The target is a universal stress protein from Natrialbaceae.

Target sequence: MPDRVLVALDGSKQSENALAYAVDTFPDATLVCFHAIDPFDSDPEGADAEPLTESWLEGEHERADQLFDRALEAVGVDAERIERETSIGAPAESIVAYAEQEAIDGIVVGSYGRGEASHLKLGSVSEVVVRRAPVPVTVVR

Starting binder sequence: MTKEEYHEEMEELYLLIRAKYDENPDDERYRGIVARARYALELAAERLGESATKKGLELFEAYFVLISRFLEELQ

All structures and binding effects described here are computed predictions, not measurements.

The first mutant swaps the binder's Gly32 to Arg, Ala40 to Gln and Phe70 to Tyr, and is predicted to bind more tightly than the start. Neither Gly32 nor Ala40, in helix 2, had a steady contact. Now Arg32 grazes a target loop, and Gln40 packs against target Leu52 and hydrogen-bonds to its backbone. In helix 3, Tyr70 keeps a ring against target Phe40 and adds a hydrogen bond to target Asp43. The new polar links plausibly outweigh some packing lost elsewhere. This mutant becomes the incumbent, the design to beat.

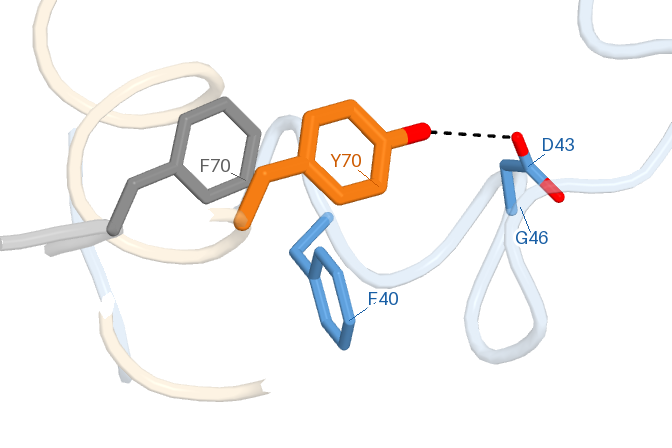
Phe70 to Tyr beside target Phe40, Asp43 and Gly46, with the old side chain gray, the new one orange and the target's residues blue. Each close-up shows one of several predicted models, with close polar atoms joined by dashes; the discussion ignores those that don't recur across predictions.

Swapping Glu61 to Lys and Leu66 to Ala is computed to be strongly unfavorable, and the mutant has no reliable placement on the target. In helix 3, Glu61 lay against target Ile88, while Leu66 nestled among target Pro39, Phe40 and Leu52. Alanine probably leaves that hydrophobic patch underfilled, though the charge reversal could also contribute. The incumbent stays.

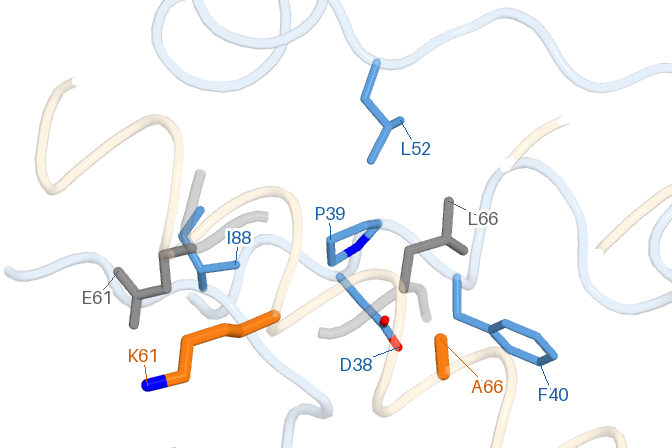
Leu66 to Ala and Glu61 to Lys, overlaid on the incumbent's pose, near target Pro39, Phe40, Leu52 and Ile88.

With Arg36 to His and Tyr63 to Met, the predicted effect is positive. Arg36 formed a salt bridge with target Asp43 and a hydrogen bond to the backbone of target Glu50; in this model, histidine keeps only the packing on target Ala49. Met63 gives up tyrosine's hydrogen bond to the target Leu52 backbone and just brushes that residue. Binder Leu43 and Ala62 gain packing, but Tyr70 loses its hydrogen bond, so the contacts do not readily explain the improvement. Both swaps are carried forward.

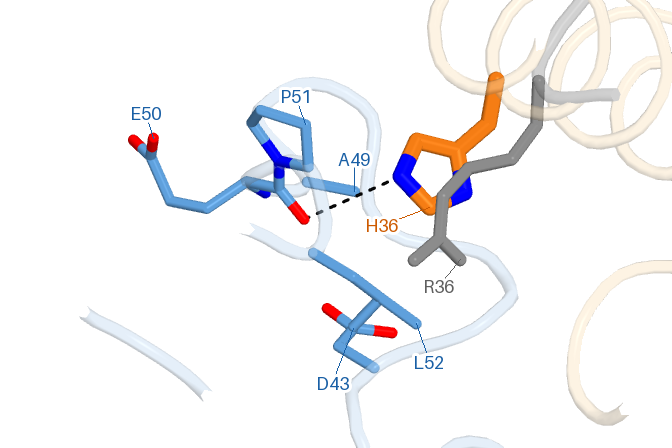
Arg36 to His beside target Asp43, Ala49 and Glu50.

A mutant with Arg32 to Lys and Tyr70 to Val comes out far behind in the prediction, with no dependable binding position. Arg32 had reached the backbone of target Glu45 with a hydrogen bond, and Tyr70 rested on target Phe40. Lysine preserves the charge but offers fewer hydrogen-bonding options, and valine lacks the ring's reach. Either could be responsible, and neither is kept.

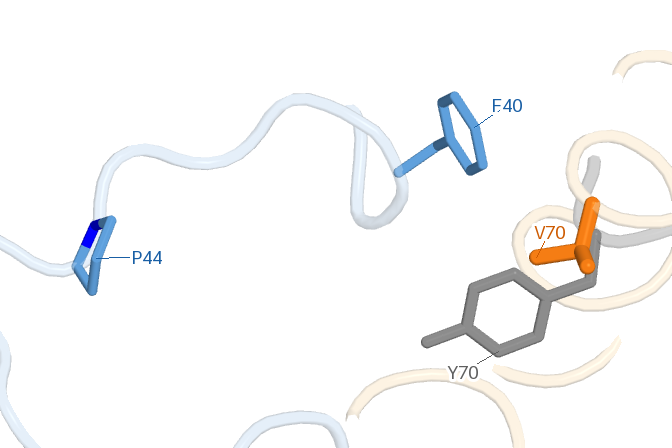
Tyr70 to Val near target Phe40 and Pro44.

Combining Tyr39 to Ile, Leu43 to Ala and Glu61 to Lys is computed to be favorable. Ile39 extends tyrosine's packing on target Pro51 to Ala49, while Ala43 still touches Pro51, so smaller side chains may let helix 2 settle against this loop. Binder Gln40 trades packing on target Leu52 for a hydrogen bond to the target Glu50 backbone. Lys61 still lies on target Ile88, and its charge may suit this acidic target. Its success in this company points to Leu66 to Ala as the likelier problem earlier. This mutant is the new incumbent.

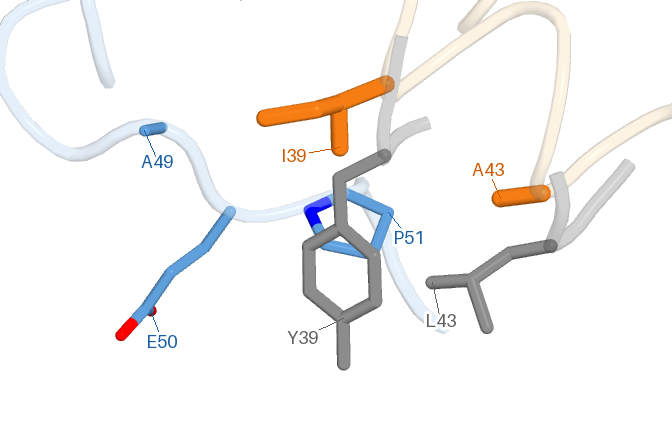
Tyr39 to Ile and Leu43 to Ala beside target Ala49, Glu50 and Pro51.

Glu50 to Gly, Val65 to Ile and Glu73 to Met together leave the prediction essentially unchanged. Glycine removes a binder loop charge that sat close to the like-charged target Glu54, and Met73 adds target Glu45 to its contact with Phe40. However, Ile65 holds target Pro39 and Ile88 but loses Gly89, and binder Glu58 and Tyr70 shed some packing. Gains and losses may cancel, and the incumbent remains.

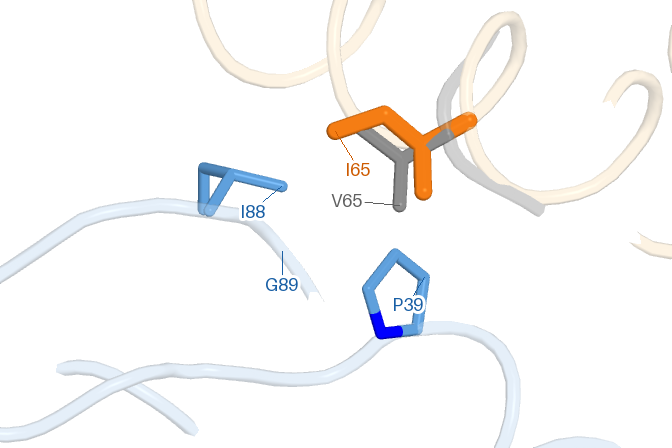
Val65 to Ile beside target Pro39, Ile88 and Gly89.

The predicted effect of Ile33 to Asn, Leu59 to Lys and Tyr70 to Ala is sharply negative, and no trustworthy complex emerges. Ile33 only skimmed the target, but Leu59, in helix 3, packed along target Leu52, Thr53 and Glu54. In the incumbent, Tyr70 covers target Phe40 and Gly46 and hydrogen-bonds to the Asp43 backbone. Putting a charge into one packed site and removing the ring from another are the likelier causes. The mutant is dropped.

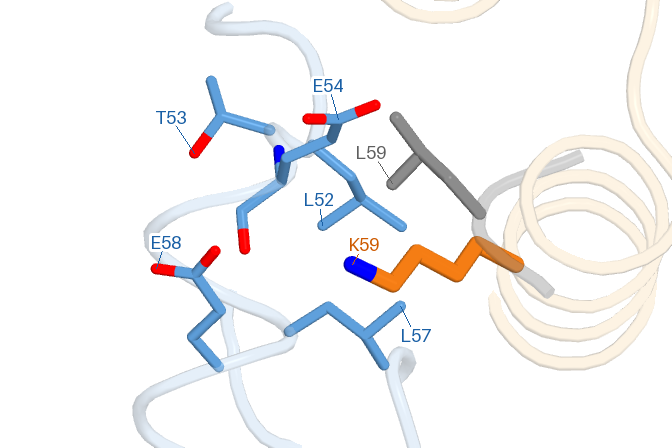
Leu59 to Lys, overlaid on the incumbent's pose, near target Leu52, Thr53 and Glu54.

His36 to Tyr, Ile39 to Thr and Lys61 to Asp yield a mutant predicted to bind far more weakly, with its position uncertain. As the incumbent is now modelled, His36 tucks against target Asp43, Gly46 and Ala49, hydrogen-bonding to Asp43 and the Glu50 backbone. Tyrosine may not fit that niche. Threonine offers target Ala49 and Pro51 less nonpolar surface, and aspartate is short and charged for packing on target Ile88. None is adopted.

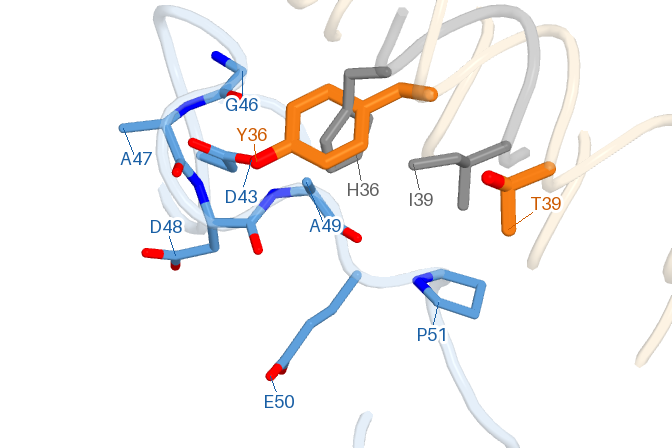
His36 to Tyr and Ile39 to Thr, overlaid on the incumbent's pose, along the target loop from Asp43 to Pro51.

Ile39 to Arg, Gln40 to Ala and Lys55 to Leu are computed to be highly unfavorable together. Arg39 and Ala40 make no lasting contact, forfeiting the packing on target Ala49 and Pro51 and glutamine's hydrogen bonds to the Glu50 and Leu52 backbone. Leu55 gains packing on target Leu57 but cannot keep lysine's salt bridge to target Glu58. The added hydrophobic contact apparently cannot make up for these losses, and the incumbent stands.

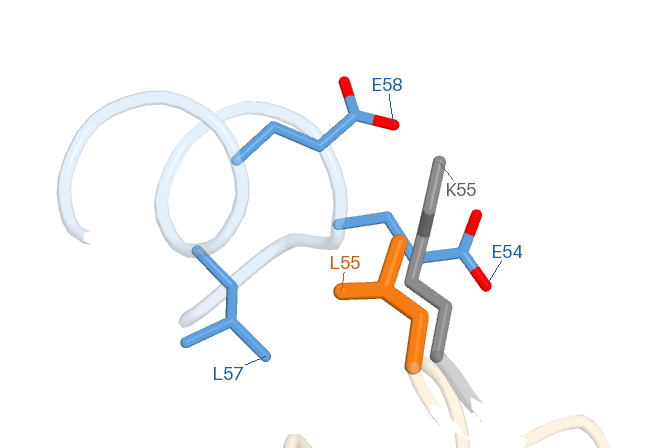
Lys55 to Leu beside target Glu54, Leu57 and Glu58.

Swapping Arg32 to Asn and Tyr70 to Glu puts the mutant well behind in the prediction, without a convincing docked arrangement. The incumbent's Arg32 forms a salt bridge with target Glu45, which neutral asparagine cannot do. Glu70 replaces the ring on target Phe40 with a negative charge near target Asp43. Both swaps plausibly clash with the character of this acidic loop, and both are discarded.

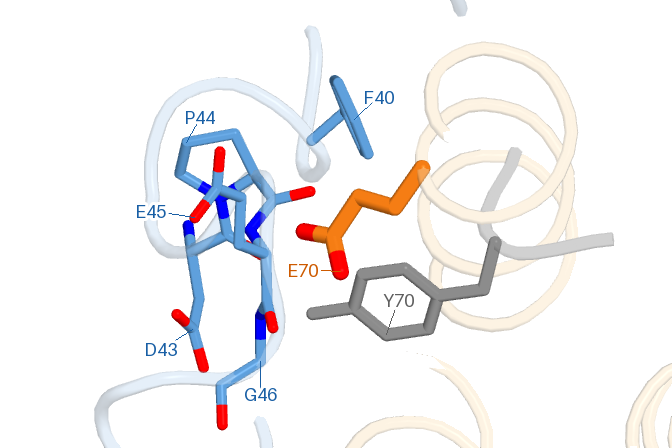
Tyr70 to Glu, overlaid on the incumbent's pose, near target Phe40, Asp43 and Glu45.

For Ala62 to Met, Val65 to Trp and Tyr70 to Lys, the predicted effect is strongly negative, and the binder's placement is doubtful. In helix 3, Ala62 sat against target Trp56, and Val65 against target Pro39, Ile88 and Gly89. Much larger side chains may hold the helix off this surface. Lysine might suit the acidic loop, but again removes the ring from target Phe40. The incumbent is retained.

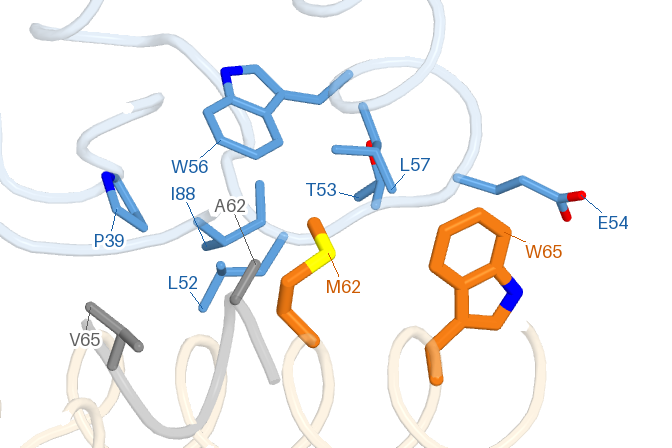
Ala62 to Met and Val65 to Trp near target Pro39, Trp56 and Ile88.

A mutant carrying Ala43 to Ile, Leu59 to Gly and Ala62 to Thr is predicted to bind much more weakly and finds no clear orientation. The alanines lay against target Pro51 and Trp56, where branched side chains may crowd. Glycine removes leucine's packing along target Leu52 to Glu54 and also tends to destabilize helices. These effects cannot be separated, and the swaps are set aside.

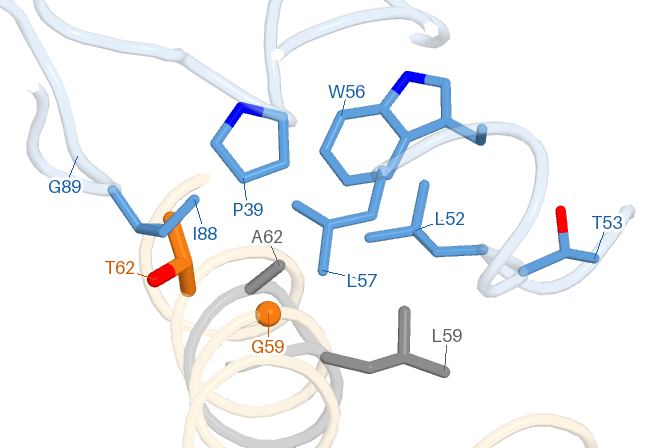
Leu59 to Gly and Ala62 to Thr, overlaid on the incumbent's pose, near target Leu52, Thr53 and Trp56.

Lys55 to Arg, Glu58 to Met and Arg69 to Met come out far behind in the prediction, and the binder shifts on the target. Arg55 preserves the salt bridge to target Glu58. Met58, however, loses glutamate's hydrogen bond to target His61 and only grazes target Leu57 and Ile88. Met69 still packs on target Phe40 but gives up the salt bridge to target Asp38. The lost polar links may have helped hold helix 3 in register. The incumbent stays.

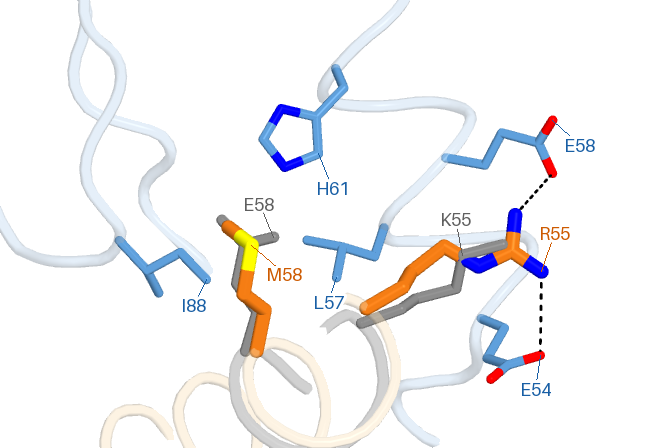
Lys55 to Arg and Glu58 to Met near target Glu54, Leu57, Glu58 and His61.

Taken together, Gln40 to Met, Glu58 to Ser and Tyr70 to Ile are computed to be very unfavorable, giving no credible bound arrangement. Methionine cannot replace glutamine's hydrogen bonds to the target backbone, serine is probably too short to reach target His61, and isoleucine brings neither ring nor hydroxyl to target Phe40 and Asp43. Nothing is carried forward.

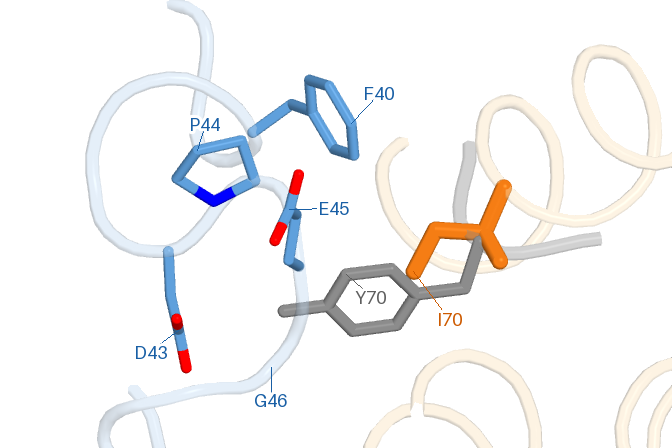
Tyr70 to Ile, overlaid on the incumbent's pose, near target Phe40, Asp43 and Gly46.

With Ala62 to Thr and Arg69 to Ile, predicted binding is far weaker and the complex is poorly defined. Threonine may again crowd target Trp56, while isoleucine, like methionine before it, cannot pair with target Asp38. Each suspicion fits an earlier mutant, but neither swap appears alone. The incumbent holds.

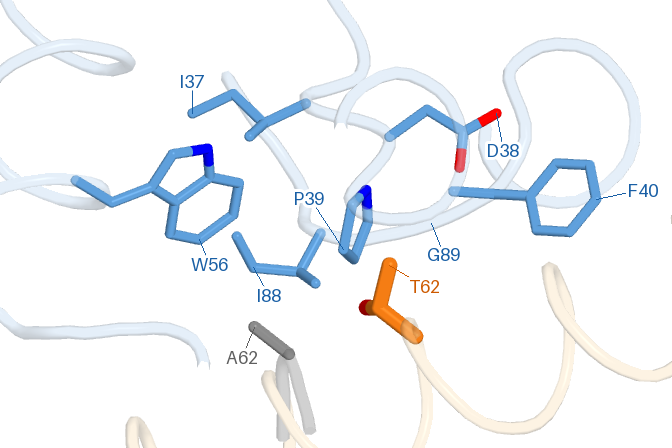
Ala62 to Thr, overlaid on the incumbent's pose, near target Pro39, Trp56 and Ile88.

Arg47 to Ile, Glu58 to Lys and Leu59 to Met have a large negative predicted effect, leaving the binding position unresolved. Isoleucine cannot keep the salt bridge from Arg47, in helix 2, to target Glu54. Lysine reverses the charge facing target His61, and methionine reshapes the packing along target Leu52 to Glu54. The lost polar pairings are plausible causes, though the milder swap is not cleared. This mutant is rejected.

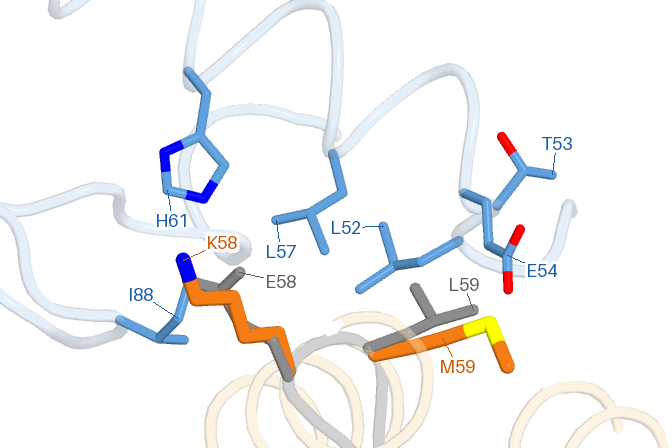
Leu59 to Met and Glu58 to Lys, overlaid on the incumbent's pose, near target Leu52, Glu54, Leu57 and His61.

The best design overall is therefore the incumbent, carrying Arg32, His36, Ile39, Gln40, Ala43, Lys61, Met63 and Tyr70. It comes out far ahead of the start in the prediction, with a confidently modelled interface.

Final binder sequence: MTKEEYHEEMEELYLLIRAKYDENPDDERYRRIVAHARIQLEAAAERLGESATKKGLELFKAMFVLISRYLEELQ

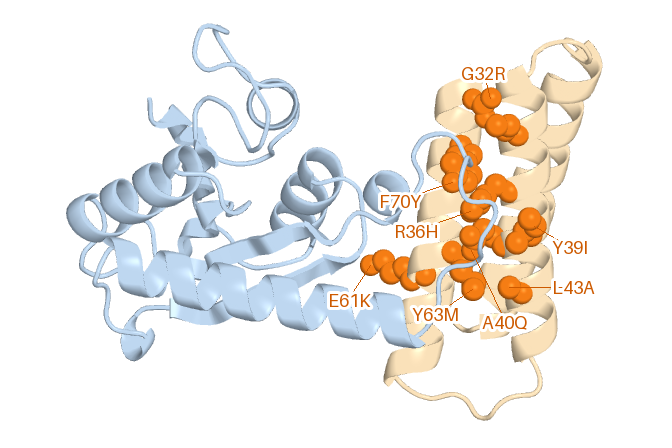
The whole final complex, with the target pale blue, the binder pale orange and side chains that differ from the start as orange spheres.

Since swaps always came in groups, the lessons for individual positions are inferences. On helix 3, the predictions favor a closely fitted hydrophobic face: Leu59, Met63 and Leu66 around target Leu52, a small Ala62 against target Trp56, a modest Val65 between target Pro39 and Ile88, and an aromatic residue at 70, preferably tyrosine, on target Phe40. On helix 2, they favor compact Ile39 and Ala43 against target Pro51, with His36 and Gln40 hydrogen-bonding to the loop's backbone.

Around this core, the predictions favor positive charges facing the target's acids: binder Arg32, Arg47, Lys55 and Arg69 pair with target Glu45, Glu54, Glu58 and Asp38, respectively. Binder position 58 appears best left as glutamate, bonded to target His61. They disfavor losing the ring at 70, shrinking Leu59 or Leu66, enlarging Ala62, and trading the surrounding salt bridges and hydrogen bonds for purely hydrophobic contact.